The starting design is a 65-residue minibinder that lays two helices against its target, the sulfurtransferase-like selenium metabolism protein YedF from an Armatimonadota bacterium. All structures and binding outcomes here are computed, not measured.

Target: MVEVKAVVVGSVGLGHGDEKLGGILLANFLRLLGERDSLPDYVILWNEGVKLALEDSMWINHLRNLESKGVRIILCRTCIEYFGLEGKTVVGEIGNMAQIQEILLKNVSLTV

Starting design: NQEEIARLERRYATFERNYNEYARVYEEARAQGKSEVVLRAIENLLGDLRDLLEQVAEELREAMQ

Modelled complex:
Amino acid sequence: MVEVKAVVVGSVGLGHGDEKLGGILLANFLRLLGERDSLPDYVILWNEGVKLALEDSMWINHLRNLESKGVRIILCRTCIEYFGLEGKTVVGEIGNMAQIQEILLKNVSLTV
Amino acid sequence: NQEEIARLERRYATFERNYNEYARVYEEARAQGKSEVVLRAIENLLGDLRDLLEQVAEELREAMQ
Repeated sequence: MVEVKAVVVGSVGLGHGDEKLGGILLANFLRLLGERDSLPDYVILWNEGVKLALEDSMWINHLRNLESKGVRIILCRTCIEYFGLEGKTVVGEIGNMAQIQEILLKNVSLTV
Repeated sequence: NQEEIARLERRYATFERNYNEYARVYEEARAQGKSEVVLRAIENLLGDLRDLLEQVAEELREAMQ
């Protein structure tokens, strides 16, 4: 059985459309993800998704829970720099695009 | 210190603003007769925000001692 090892979040919500619904759905998704018996190895945050790792993020405790369970949260370096967030994220580790690409190409990956 | 207190106060204000906004979303959904599935999804996020508010309030108490 093939299991997803990397989950990519590229925005501050799930899907396109209603922003508030997207945020509600993202919170539920991350909570349930952290409750699984089998967790992904990675959660990758890129584009606006890096904002989930800020201390004032509504989703921060779900990310902390995932990290506490061994999930590696990878933050896109270019994205952090583009948004001026150096030193402002409180979970995860910085990764460049080469590292992120390696993870995505070598693993079963899901973009939500 | 004063920088930490100010930081925590800003975090609290952010979560409180979001809580109030999603509380309005919940009440509007209820008034419109949205299903229990929809209402529970919103309630879950409100619970998350309440937990965050409680966490920051505790950190603020500790910082002000």

On the binder's first helix, R7 and R11 form salt bridges with target E55, T14 and F15 rest on target D56, and E21, Y22 and V25 meet target K20. On the second, N44, D48 and Q55 hydrogen-bond to target N28, H62 and N61, respectively. Binder N18, Y22, L49 and L52 surround the target's loop residue M58, while Y22 and L45 cover its helical I24.

Each design makes one or two swaps in the parent sequence, the best one so far.

## Design 1: Y22W and Q55N

Of the parent sequence and the Y22W/Q55N variant, the better predicted binder is the parent. Tryptophan keeps tyrosine's contacts with target K20, I24 and M58, but the shorter asparagine loses the hydrogen bond to target N61. Binder E21 also stops packing against target K20. Either swap could be responsible.

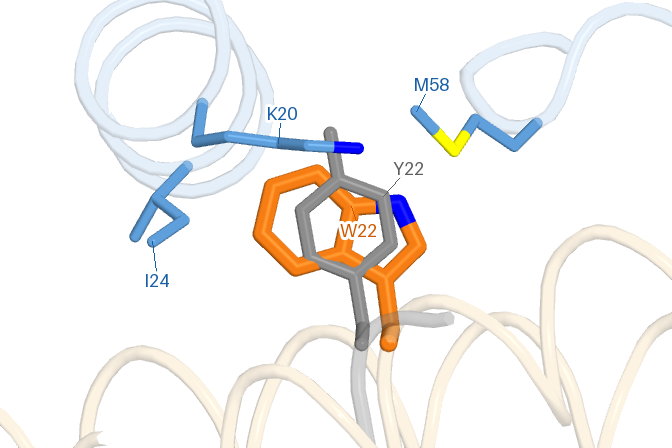
Y22W beside target K20, I24 and M58, with the old side chain gray, the new one orange and target residues blue. Only one of the repeated predictions is pictured each time, with dashes for its possible hydrogen bonds; the text goes by what most predictions agree on, which may be fewer bonds.

## Design 2: E21R

Versus the parent sequence, E21R is predicted to bind better. Glutamate paired with target K20; arginine pairs with target E19 and still lies against K20. The new salt bridge apparently outweighs having two positive charges close together. R21 is carried forward.

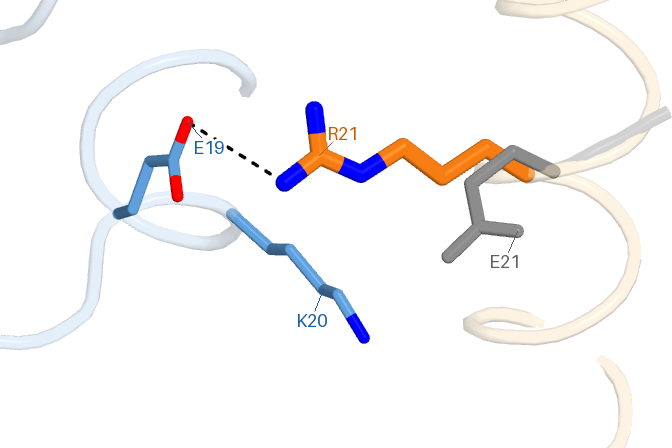
E21R with target E19 and K20.

## Design 3: L45N and Q55L

The L45N/Q55L mutant looks like a large step backward in predicted binding. The parent's L45 covers target I24 and M58, and its Q55 hydrogen-bonds to target N61. The variant has no reliable placement, so its contacts are unknown. Putting an amide on a nonpolar patch and removing a hydrogen-bonding group could both hurt.

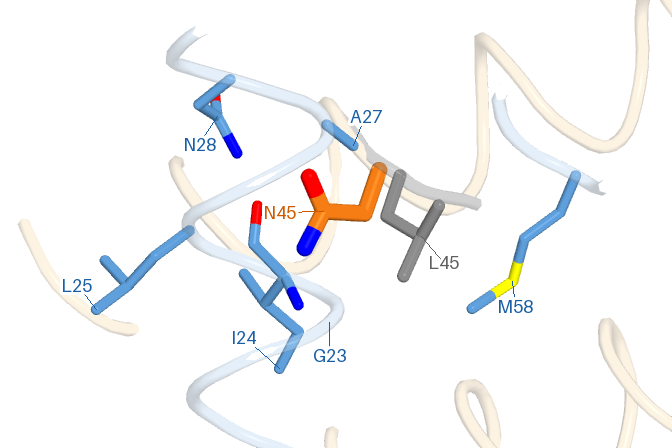
L45N, overlaid on the parent's pose, near target I24 and M58.

## Design 4: V25W

The modeled complex suggests that V25W loosens binding. Valine touches only target K20, whereas tryptophan also reaches target L21 and I24. However, binder A41 and N44 lose their hydrogen bonds to target N28, and D48 stops packing against target H62. The bulky ring may unseat the second helix.

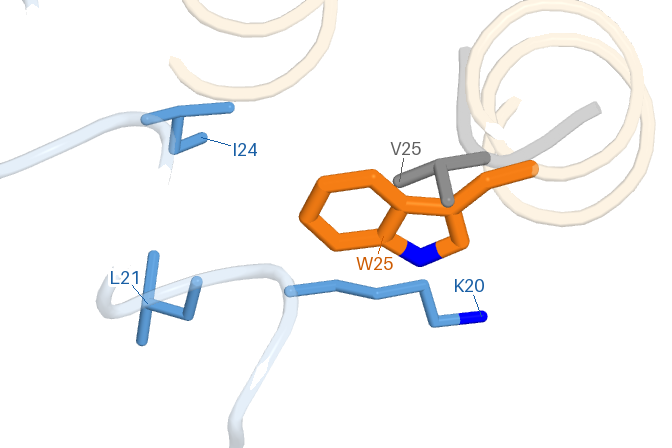
V25W with target K20, L21 and I24.

## Design 5: V37A and A41D

With V37A and A41D, predicted binding moves upward. Position 37 makes no lasting target contact as either residue. At 41, aspartate's hydrogen bond to target N28 replaces alanine's backbone bond, while binder N44 loses its own bond to N28. A carboxylate suits an amide partner, though neither swap is tested alone. Both enter the parent sequence.

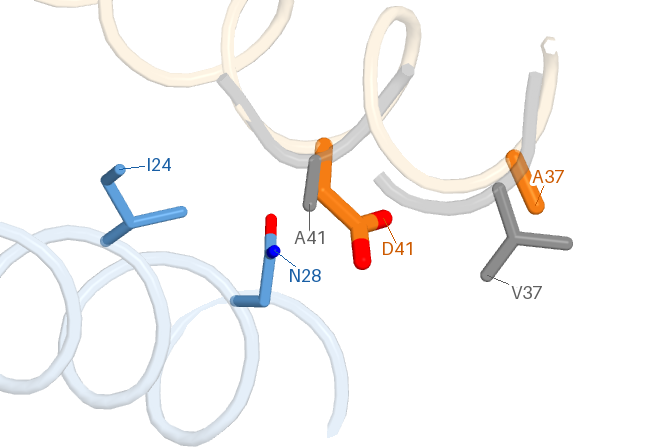
A41D and V37A with target I24 and N28.

## Design 6: V25I and L52R

For the V25I/L52R variant, the interface is predicted to be far weaker. Isoleucine meets target K20 as valine did, but arginine leaves leucine's place on target M58 for I60. Binder Q55 loses its bond to target N61, and R7 its packing on target E55. Uncovering the nonpolar methionine is a plausible cost.

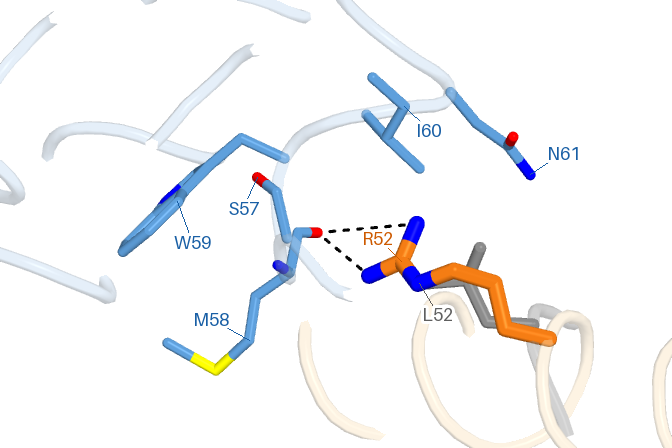
L52R near target M58, I60 and N61.

## Design 7: T14R

Between the parent sequence and T14R, neither is the better predicted binder. Arginine keeps threonine's contact with target D56 and adds a salt bridge, while hydrogen bonds around target N28 rearrange. The ion pair may only repay the cost of shedding water and ordering a long side chain. T14 stays.

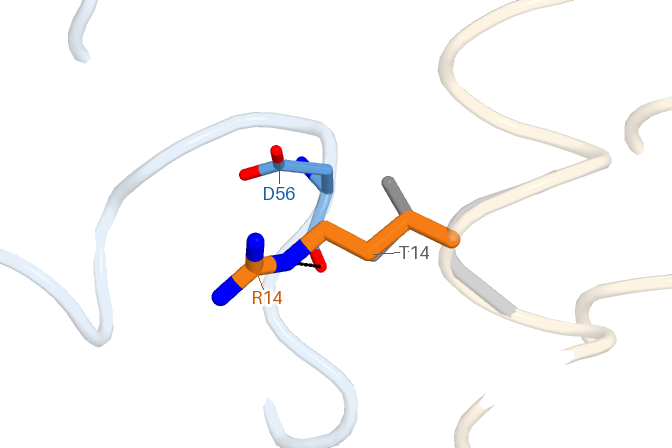
T14R with target D56.

## Design 8: D41Q and V56T

Versus the parent sequence, D41Q with V56T is expected to bind better. Glutamine replaces aspartate's hydrogen bond to target N28 with a backbone bond and also packs against it. Position 56 has no stable target contact before or after.

Elsewhere, binder R11, F15 and I42 gain contacts with target D56, S57 and I24, respectively. R11 gives up a hydrogen bond to the backbone of target E55 but escapes the like charge of target R64. This suggests a subtle reseating, for which neither swap can claim sole credit. Both are kept.

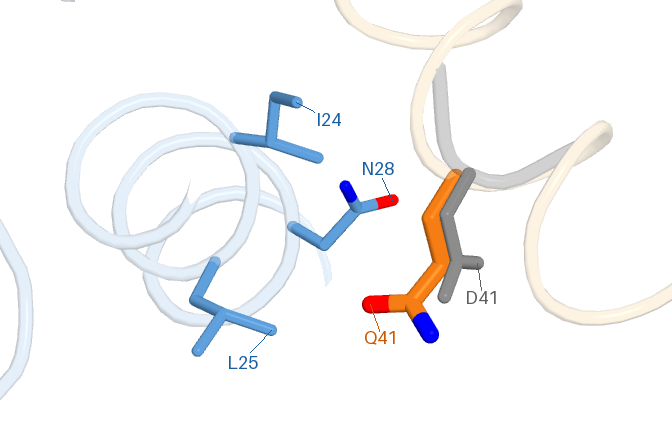
D41Q with target I24, L25 and N28.

## Design 9: V25Y and N44D

The V25Y/N44D mutant looks like a step backward in the prediction. Tyrosine, like valine, contacts only target K20. The parent's N44, again hydrogen-bonded to target N28, becomes an aspartate that merely grazes target R31. Binder Q41 loses its backbone bond to N28 too. As with V25W, a ring at 25 accompanies lost bonds to N28, though N44D may contribute here.

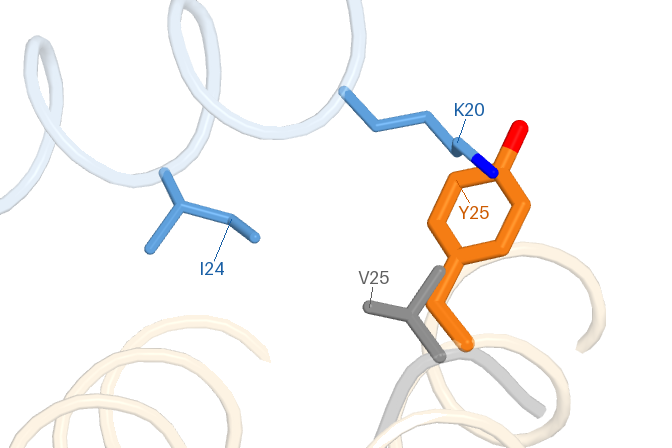
V25Y with target K20 and I24.

## Design 10: F15Y and Y22D

Modeling suggests that F15Y with Y22D greatly loosens binding. The variant cannot be placed with confidence. In the parent, F15 lies on target D56 and S57, and Y22 spans target K20, I24 and M58. Trading that broad ring for a small charged group seems more disruptive than adding a hydroxyl at 15, but the effects are not separated.

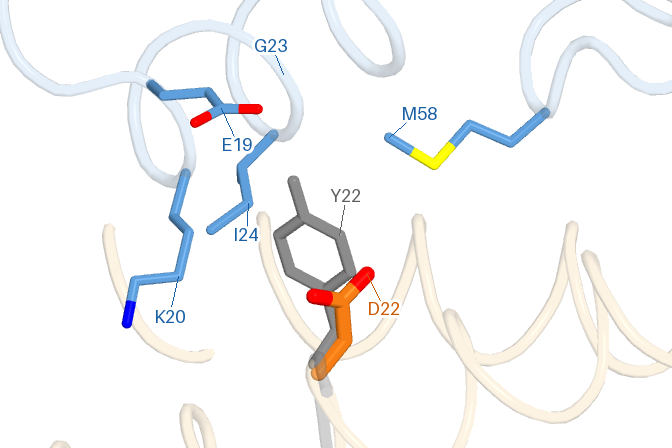
Y22D, overlaid on the parent's pose, near target K20, I24 and M58.

## Design 11: L52Y

For L52Y, the predicted direction of binding is downward. Leucine touches just target M58. Tyrosine also reaches target I60 and N61 and hydrogen-bonds to the backbones of M58 and N61. Yet binder F15 loses target S57, Q41 its backbone bond to target N28, and D48 its packing against target H62. Accommodating the ring probably disturbs the wider fit.

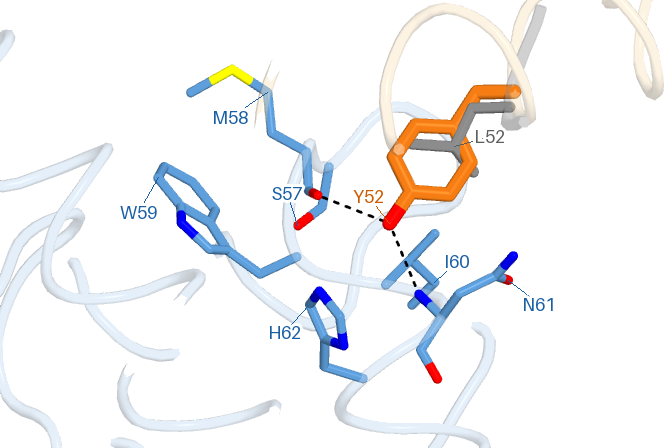
L52Y with target M58, I60, N61 and H62.

## Design 12: R11K and L49Y

The R11K/L49Y interface is computed to bind far worse. Lysine touches target E55 but loses arginine's salt bridge and its contact with target D56, so charge alone seems insufficient. Tyrosine keeps leucine's contact with target M58, but may crowd it: binder N18 loses M58, and F15 loses target S57.

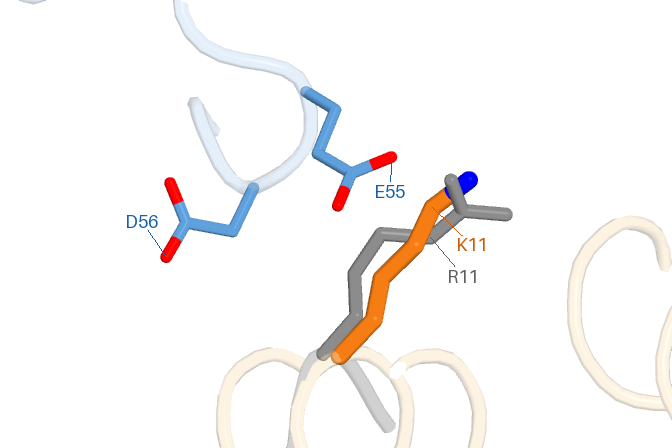
R11K with target E55 and D56.

## Design 13: R11W and L45T

Of the parent sequence and the R11W/L45T variant, the parent is by far the better predicted binder. Tryptophan still covers target E55 and D56 but cannot form a salt bridge, and binder R7 loses its bridge to E55 as well. Threonine, shorter than leucine, retains target I24 but not M58. Both the ionic and the nonpolar losses probably matter.

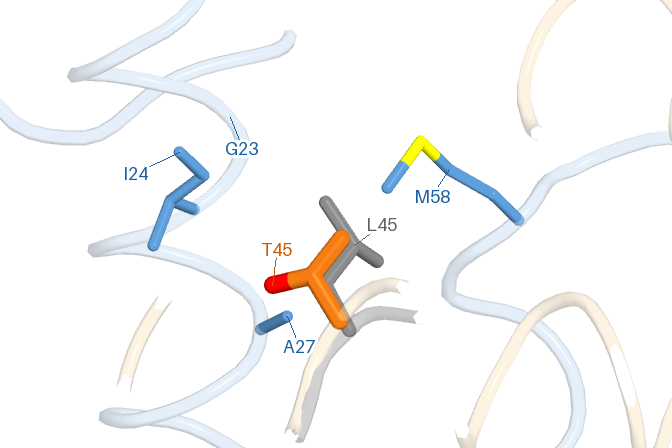
L45T near target I24 and M58.

## Design 14: R11Y and Q41L

Versus the parent sequence, R11Y with Q41L is predicted to bind worse. Leucine preserves glutamine's packing and backbone bond with target N28; a backbone bond needs no polar side chain. Tyrosine stays against target E55 and D56 without arginine's salt bridge, making position 11 the likelier cause.

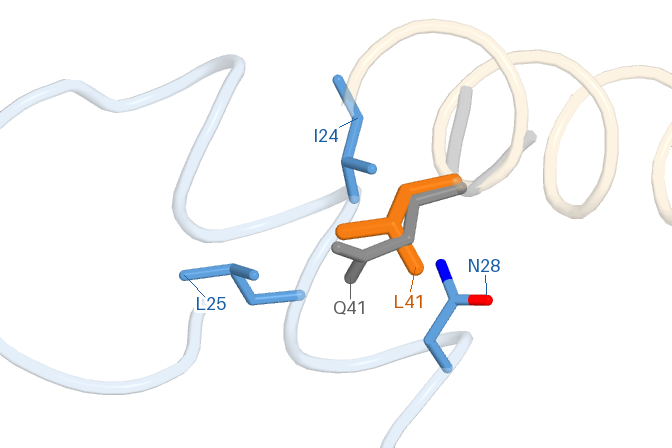
Q41L with target I24, L25 and N28.

## Design 15: R21S and D48W

In the model, the R21S/D48W mutant looks like a setback. Serine hydrogen-bonds to target K20 but gives up the salt bridge to target E19. Tryptophan spreads over target A27, N28, R31 and H62 but lacks aspartate's hydrogen bond to H62. The added surface apparently fails to replace those two polar pairings.

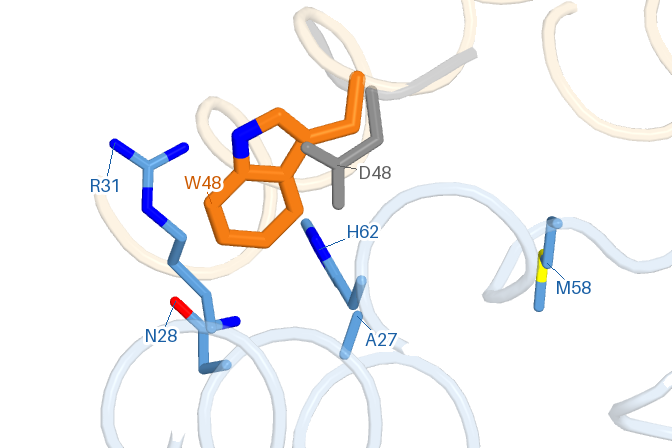
D48W with target A27, N28, R31 and H62.

## Design 16: Y22I and D48A

The modeled complex suggests that Y22I with D48A sharply weakens binding. Where tyrosine spanned target K20, I24 and M58, isoleucine only brushes I24. Alanine hardly reaches target H62 and cannot keep aspartate's hydrogen bond. Both side chains seem too short for these sites.

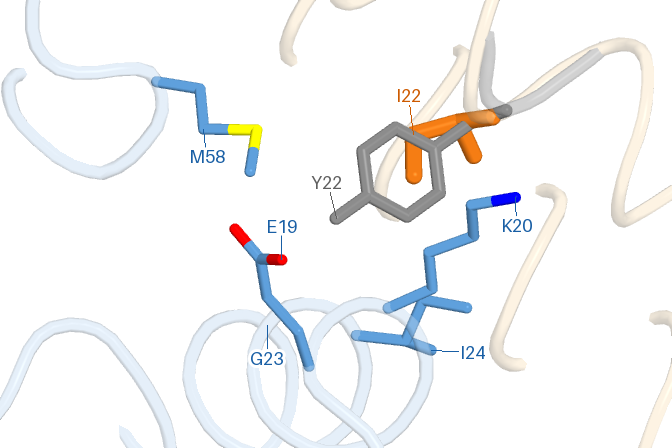
Y22I near target K20, I24 and M58.

## Design 17: T14I and L52I

With T14I and L52I, predicted binding moves steeply downward. I14 touches target D56 as threonine did, but I52 only skims target M58 and its neighbors. Binder R11 also trades its salt bridge with target E55 for a backbone hydrogen bond, ending up near target R64. Isoleucine branches closer to the backbone than leucine and may fit poorly at 52, though T14I could share the blame.

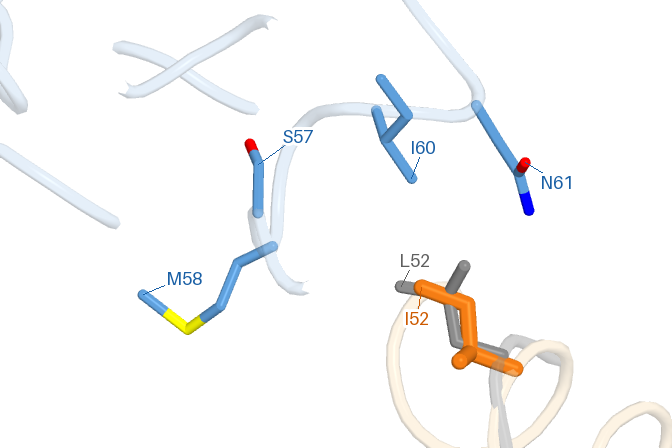
L52I near target S57, M58, I60 and N61.

## What the predictions favor

The best sequence is design 8, which differs from the start by E21R, V37A, A41Q and V56T. It has a confidently modeled interface and is predicted to bind far better than the starting design.

Final design: NQEEIARLERRYATFERNYNRYARVYEEARAQGKSEAVLRQIENLLGDLRDLLEQTAEELREAMQ

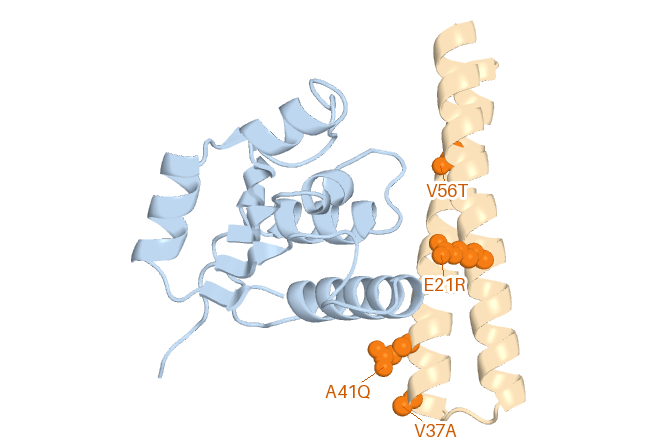
The final complex, with the target pale blue, the binder pale orange and side chains changed from the start as orange spheres.

The predictions favor a nonpolar center over target I24 and M58, made of binder Y22 and leucines at 45, 49 and 52. Around it, they favor arginines at 7 and 11 for target E55 and at 21 for target E19. Polar partners complete the interface: binder Q41 and N44 for target N28, D48 for H62, and Q55 for N61. Much of this evidence comes from paired swaps, so individual preferences remain inferences.

The changes to avoid appear to be shrinking or adding polarity to the center, replacing R11, and putting large rings at 25 or 52. A side chain that gains contacts helps little in these models if it costs the two helices their hold elsewhere.